Antibody mutations at a helical surface of EthD

A glutamate on a helix stood out in the largely alanine-rich site on EthD, the ethyl tert-butyl ether degradation protein from Actinomycetes. The binder was an antibody Fv, whose heavy chain (HC) and light chain (LC) are each numbered sequentially. All structures and outcomes described here were computed, and none was measured.

Target sequence: MTKLVVLYGNPTHPTEFDDYFIKTHLPLVERMPRVRGVDHGHVRSLDGSAPPYFLSVQVVFDSLDDLEAATASAEGQAAAADVANFATGGATIFVQDASPKGTTR

Starting design: VH: EVKLVESGEGLVKPGGSLKLSCAASGFTFSNFFMSWVRQTPEKRLDWVAYISFYGSEKYYADTVKGRFTISRDNARNTLYLQMSSLKSEDTAMYYCTRKPFITLNDDTEVWGTGTTVTVSS VL: DIVMTQSQKFMSTSVGDRVSVTCKASQNVDKAVAWYQQKSGQSPKVVIYSATRRASGVPDRFTGSGSGTDFTLTISNVQSEDLAEYFCHQRYDFPYTFGGGTKLEIK

Modelled complex:
């Protein structure tokens, strides 16, 4: 399984961020073709310190080819463009390859 | 420093072929969609082709579809444009561009220096 | 195809002035608009993306505004180095299209 990972920075208005993300942004992400699931959650530091991020999102695909098709689609481009409407704390995005523990590549 | 340098300029006759290359440096090439954009002698900017992170998705302007092929070699940080069945209206300065998927971070769109294609009888 | 129209081909201004370059899309493109600066003999350089965000290294005097179909690039306190042609560009739907350009002249 391959994941598109988005780490959102701490927003100016956290309640407005959460409301927009759930009501507007997440539906756009879910319309992307070939999405197997979208995991998301607020983060916290295990040492009690302020975390560097606010929300972690993983968009799950069966393969890198499926991730590429989704990100190149009109739905993927629309979801990417929508990030500017709410991500006042910024966003860090990357691909996470599936690598089972103990598997070499 | 982020750099994109195109090469492969040429003067060709109508119906001819030419292959353009774009050498990328200073960034993780596979993190970006890449594009070719051309500027005509009249200074109009026309998008030509677009390619996904690893090249499984390719898109073309209608005017070049079937004649041009975009490709990339991520191991060599190089973008290509294979042009065939060239027409006089393909005469332009060709730019390679780096396209961020999300534009909120330090990553920005970058344009190369351009390479000239001239198609004339 | 989405047509991007820049109705002013040329604009003339003076150092220190404020100038606005406009761009109209033939259909809604949300905020998926970029502005490019091209100086003579150089490749285009993005100055504004997502309609309102400055690219890295672009002076604060450049601001973008608009959403939907009407977009504006505003240059305040114009400097002599701002002599360039300015293009708008939509990234909403394929094929991605450019405006025809507006050449800014500095007196």
């Amino acid at each position: 399984m391959t994941k598109l990972v988005v780490l959102y920075g701490n927003p100016t208005h956290p309640t407005e961020f959460d409301d927009y993300f759930i009501k507007t942004h997440l539906p756009l992400v879910e319309r992307m073709p070939r999405v197997r699931g979208v995991d998301h959650g607020h983060v916290r530091s295990l040492d009690g310190s302020a975390p560097p991020y606010f929300l972690s999102v993983q968009v799950v695909f069966d393969s890198l080819d499926d991730l590429e098709a989704a990100t190149a689609s009109a739905e993927g481009q629309a979801a990417a463009a929508d990030v500017a409407n709410f991500a006042t704390g910024g966003a860090t995005i990357f691909v996470q390859d599936a690598s089972p523990k103990g598997t070499t590549r | 420093e982020v750099k994109l340098v195109e090469s492969g300029e040429g003067l060709v006759k109508p119906g001819g072929s030419l292959k353009l290359s774009c050498a990328a440096s200073g960034f993780t090439f596979s993190n970006f969609f890449m594009s070719w954009v051309r500027q005509t002698p009249e200074k109009r900017l026309d998008w030509v082709a677009y390619i996904s992170f690893y090249g499984s998705e390719k898109y073309y302007a209608d005017t070049v579809k079937g004649r041009f092929t975009i490709s990339r070699d991520n191991a060599r940080n190089t973008l290509y444009l294979q042009m065939s069945s060239l027409k006089s209206e393909d005469t332009a300065m060709y730019y390679c561009t780096r396209k961020p998927f999300i534009t909120l971070n330090d990553d920005t769109e970058v344009w190369g220096t351009g390479t000239t294609v001239t198609v004339s009888s | 195809d989405i047509v991007m129209t820049q109705s002013q081909k040329f604009m003339s201004t003076s150092v220190g002035d404020r100038v606005s370059v406009t761009c109209k899309a033939s259909q809604n493109v949300d905020k998926a608009v970029a502005w490019y600066q091209q100086k003579s003999g150089q490749s285009p350089k993005v100055v504004i993306y997502s309609a309102t965000r400055r690219a890295s290294g672009v002076p604060d005097r450049f601001t973008g505004s608009g959403s939907g179909t009407d977009f504006t690039l505003t240059i305040s306190n114009v400097q002599s180095e701002d002599l360039a042609e300015y293009f708008c560009h939509q990234r909403y739907d394929f094929p991605y299209t450019f405006g025809g350009g507006t050449k800014l002249e500095i007196k």

That glutamate, target E68, initially accepted hydrogen bonds from HC S52, HC S56 and the backbone of their loop, CDR-H2. In CDR-H3, HC F101, I102 and L104 covered a nonpolar patch that included target A80, V83 and I93. Each trial mutated the best design so far, called the reference, and was compared with it.

In trial 1, HC S52I + LC Y96I scored far below the starting design. HC S52 had hydrogen-bonded to target E68, and LC Y96 to target Q77. Isoleucine can make neither side-chain bond, which may explain the drop, but the variant could not be placed reliably on the target and neither mutation was tested alone.

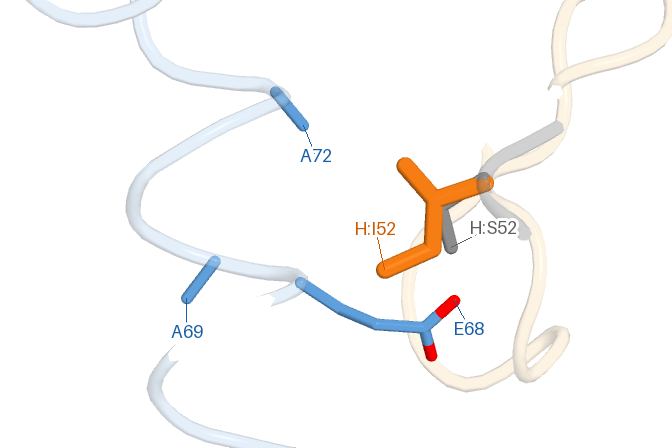
HC S52I, overlaid on the earlier pose, with the old side chain gray, the new one orange and target E68, A69 and A72 blue. These views use one predicted model apiece and draw its polar contacts as dashes; the text goes by what most predictions agree on, which may be fewer bonds.

Trial 2, HC F33Q + HC Y54F, was predicted to strengthen binding and became the reference. HC F33 had rested against target T71 and A72, whereas glutamine hydrogen-bonded to the T71 backbone and to Q77. HC F54 kept the tyrosine's contacts with target L64 and E68, including the backbone hydrogen bond. Either the new polar bonds or a less polar ring beside the leucine could have contributed.

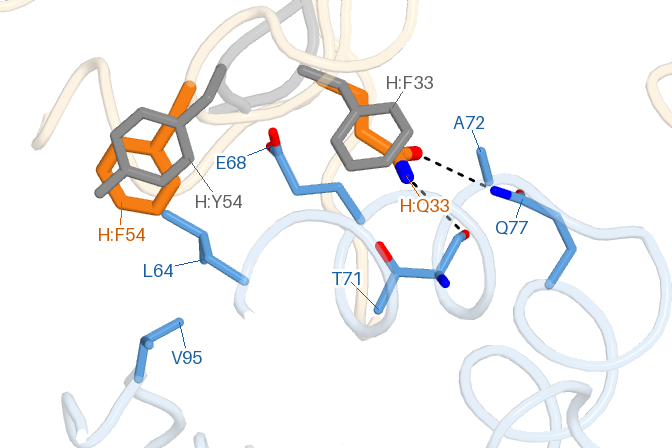
HC F33Q + HC Y54F with target L64, E68, T71, A72, Q77 and V95.

With HC L104I in trial 3, predicted affinity increased, and the mutation was kept. Both side chains touched target V83 and A84, but isoleucine reached A87 in place of G90. Its branching near the backbone may fit this patch better. Elsewhere, HC N105 and LC Y96 gained hydrogen bonds while HC Q33 lost both of its own, so the cause may not have been purely local.

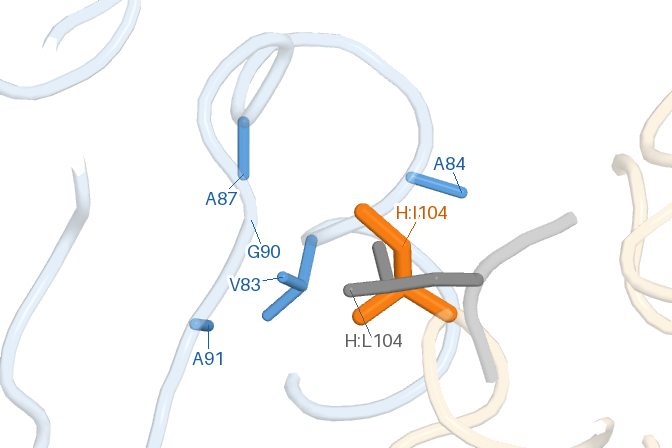
HC L104I with target V83, A84, A87, G90 and A91.

LC R91Y, in trial 4, left predicted affinity essentially unchanged and was not kept. The arginine had no stable contact with the target, and the tyrosine only grazed target Q77, consistent with a position that contributed little.

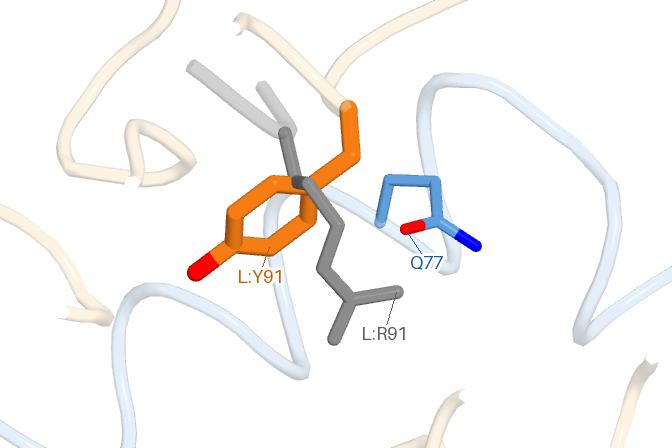
LC R91Y with target Q77.

In trial 5, HC F101L + LC Y92E was computed to be strongly unfavorable. HC F101 had lain across target T71, G76, A80 and I93; leucine lost G76 and picked up L4. LC residue 92 only brushed target Q77 in either form. Losing the broad aromatic face may have loosened the packing, although a penalty from the added negative charge could not be excluded.

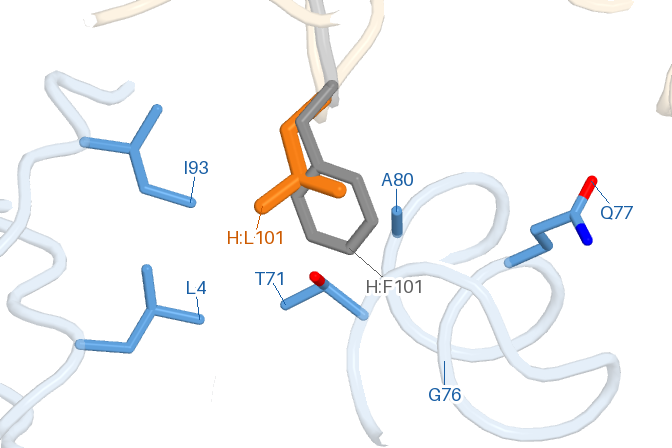
HC F101L with target L4, T71, G76, Q77, A80 and I93.

Trial 6 introduced HC Y59F, which scored about level with the reference and was set aside. Either ring lay against target A72, suggesting that the hydroxyl was dispensable. New contacts from HC I102 to target A91 and from LC Y92 to target A78 brought no evident benefit.

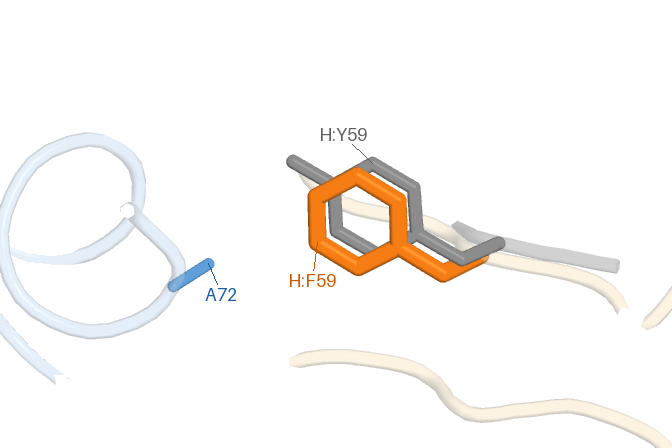
HC Y59F with target A72.

LC A32L, in trial 7, was expected to help binding and was carried forward. Alanine had scarcely reached target A81, while the longer leucine settled against target Q77 and A78, probably filling unused space beside the helix. HC Q33 also regained its hydrogen bond to the backbone of target T71, and LC R53 added packing against target A84.

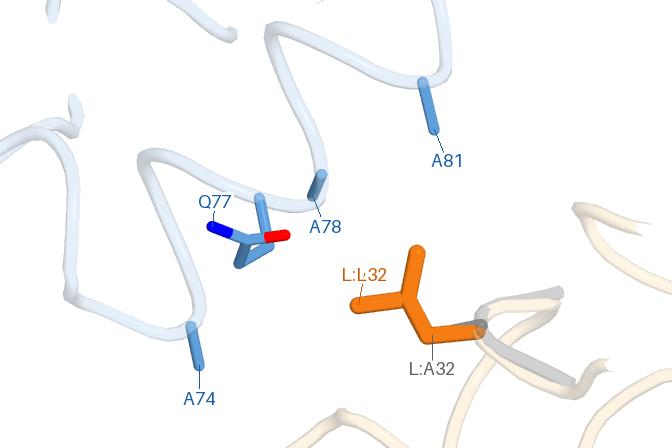
LC A32L, with the old binder overlaid on the new pose, beside target A74, Q77, A78 and A81.

Trial 8 paired HC Y50L + HC I102M, and predicted affinity decreased. HC Y50 had touched target A72, a contact that leucine did not maintain, although HC Y59 now made one. Methionine at HC 102 met the same target residues as isoleucine: A80, V83 and I93. The lost ring contact and methionine's greater flexibility were both plausible causes.

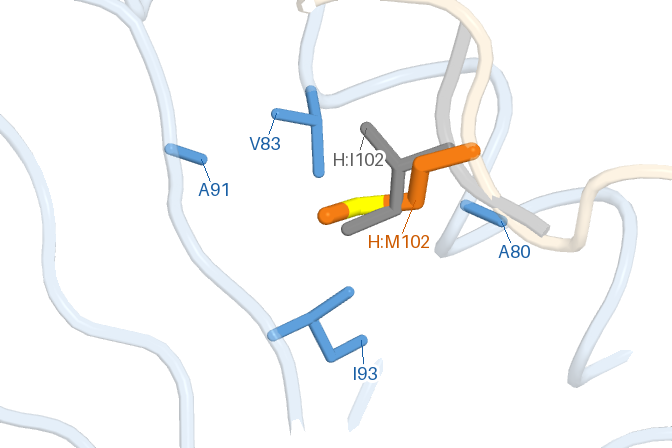
HC I102M with target A80, V83, A91 and I93.

In trial 9, HC N105R + LC Y92K was predicted to weaken binding. Neither residue at HC 105 held a lasting target contact in this comparison, and both residues at LC 92 merely skimmed target A74, so the direct contacts did not explain the result. Packing was lost elsewhere, between HC I104 and target V83 and between LC L32 and target Q77.

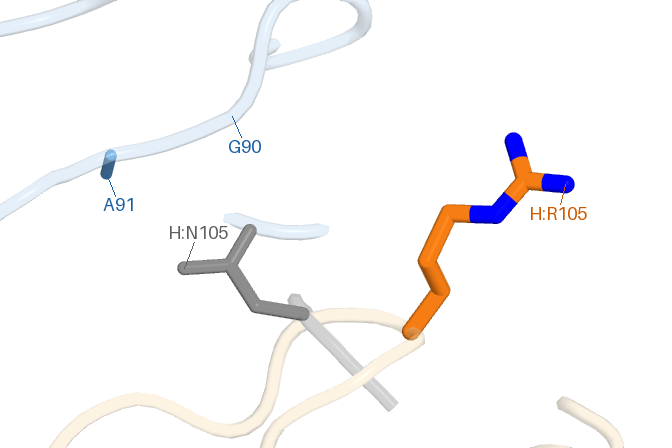
HC N105R with target G90 and A91.

Trial 10, HC S56T + LC A51G, scored above the reference and replaced it. HC S56 by then hydrogen-bonded to both target D65 and E68. Threonine preserved those bonds and extended the packing from D65 to L64 and E68, presumably through its extra methyl group. LC residue 51 made no consistent contact in either form, but an indirect effect of glycine remained possible, and LC Y92 gained a contact with target A74.

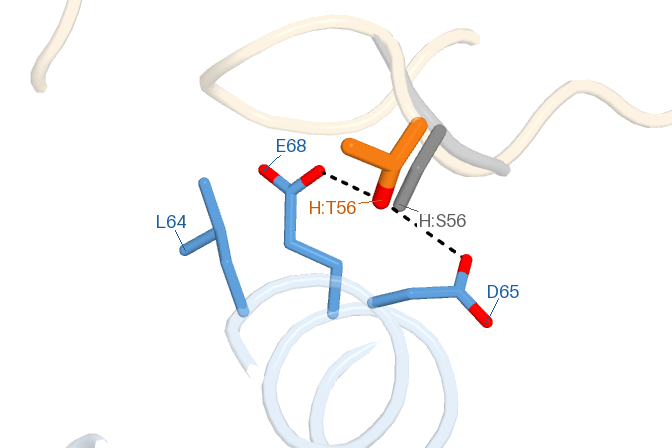
HC S56T with target L64, D65 and E68.

HC E57V, in trial 11, was expected to hurt binding. Valine removed a negative charge close to target D65 and still touched target E68 and A69. However, three hydrogen bonds to the target disappeared: HC Q33 to the T71 backbone, HC T56 to D65, and HC K99 to Q77. These losses apparently outweighed any relief of charge repulsion.

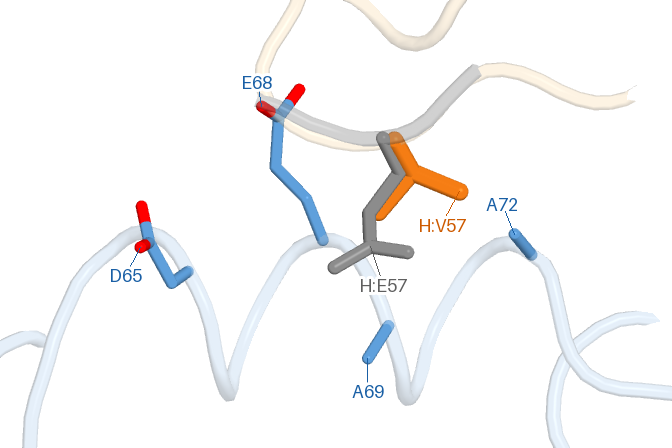
HC E57V with target D65, E68, A69 and A72.

In trial 12, HC I102T was computed to be roughly neutral, and isoleucine stayed. Threonine retained the contacts with target A80, V83 and I93, suggesting that a smaller branched side chain could serve here despite its hydroxyl. Elsewhere, HC F54 reached target V95 while HC F101 lost touch with target G76.

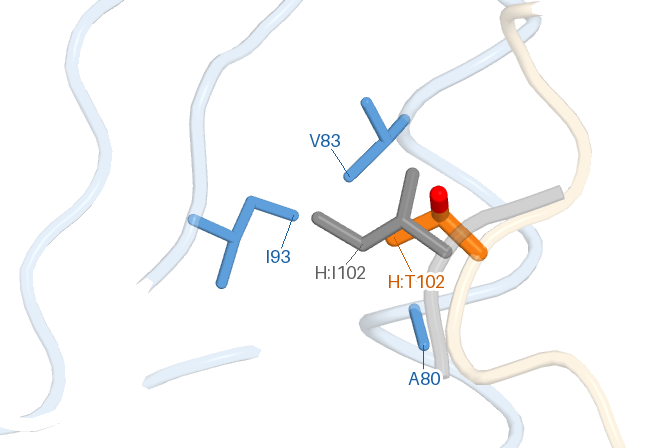
HC I102T with target A80, V83 and I93.

Trial 13, HC F54Y, scored below the reference. The restored tyrosine made the same contacts with target L64 and E68, but nearby HC T56 lost its packing against L64 and its hydrogen bond to target D65. This single mutation showed a preference for phenylalanine in this background, perhaps because a hydroxyl suited the nonpolar surroundings poorly.

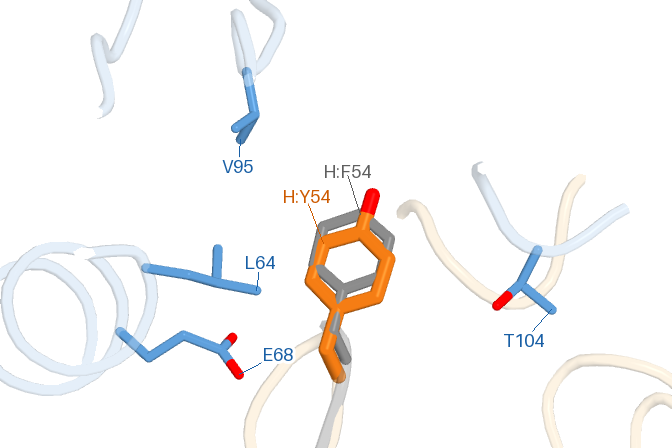
HC F54Y with target L64, E68, V95 and T104.

With HC E57V + LC R53K in trial 14, predicted affinity decreased. Valine again kept the contacts with target E68 and A69. Lysine still touched target A84 but lacked arginine's hydrogen bond to its backbone, and HC T56 and I104 also lost contacts. Because HC E57V had been unfavorable alone, the lysine's own effect remained uncertain.

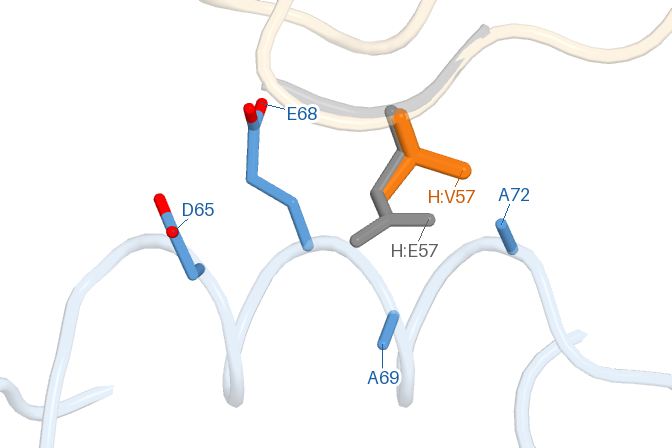
HC E57V beside target D65, E68, A69 and A72.

In trial 15, LC D30Y was predicted to weaken binding. Aspartate had made only glancing contact with target A78, and the larger tyrosine found no steady partner. In the other chain, HC T56 lost its contact with target L64 and its hydrogen bond to D65. The local contacts offered no clear explanation.

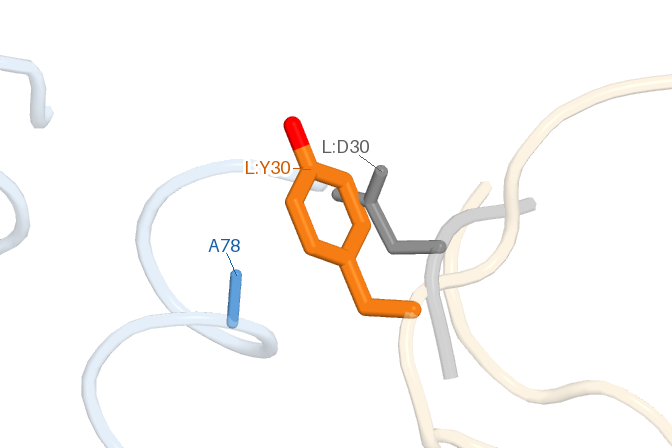
LC D30Y with target A78.

The best design overall came from trial 10 and scored far above the start, with a confidently predicted interface. It carried HC F33Q + Y54F + S56T + L104I and LC A32L + A51G.

Final design: VH: EVKLVESGEGLVKPGGSLKLSCAASGFTFSNFQMSWVRQTPEKRLDWVAYISFFGTEKYYADTVKGRFTISRDNARNTLYLQMSSLKSEDTAMYYCTRKPFITINDDTEVWGTGTTVTVSS VL: DIVMTQSQKFMSTSVGDRVSVTCKASQNVDKLVAWYQQKSGQSPKVVIYSGTRRASGVPDRFTGSGSGTDFTLTISNVQSEDLAEYFCHQRYDFPYTFGGGTKLEIK

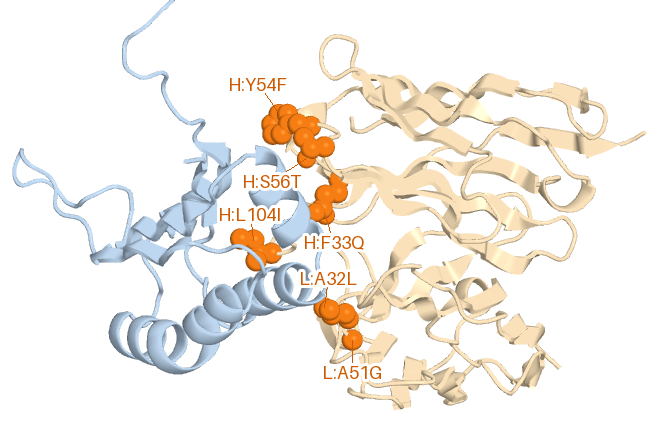
The final complex, with the target pale blue, the binder pale orange and the side chains that differ from the start as orange spheres.

Taken together, the predictions favored a binder that surrounded target E68 with hydrogen-bond donors and covered the neighboring surface with nonpolar side chains. In the best design, small hydroxyl residues at HC 52 and 56 joined the CDR-H2 backbone in holding the glutamate, and phenylalanine was preferred to tyrosine at HC 54, beside target L64. HC Q33, HC K99 and LC R53 supplied further hydrogen bonds, to target T71, Q77 and A84 respectively.

The patch around target A80, V83 and I93 was covered by an aromatic ring at HC 101, a branched residue at HC 102 (isoleucine or threonine) and isoleucine at HC 104. That last residue and leucine at LC 32, against target Q77 and A78, were each favorable as single mutations. The predictions argued against valine at HC 57 and tyrosine at LC 30. On the less certain evidence of paired mutations, they also argued against placing positive charges at HC 105 and LC 92, removing the hydroxyl-bearing residues at HC 52 and LC 96, and replacing the rings at HC 50 or 101 with leucine.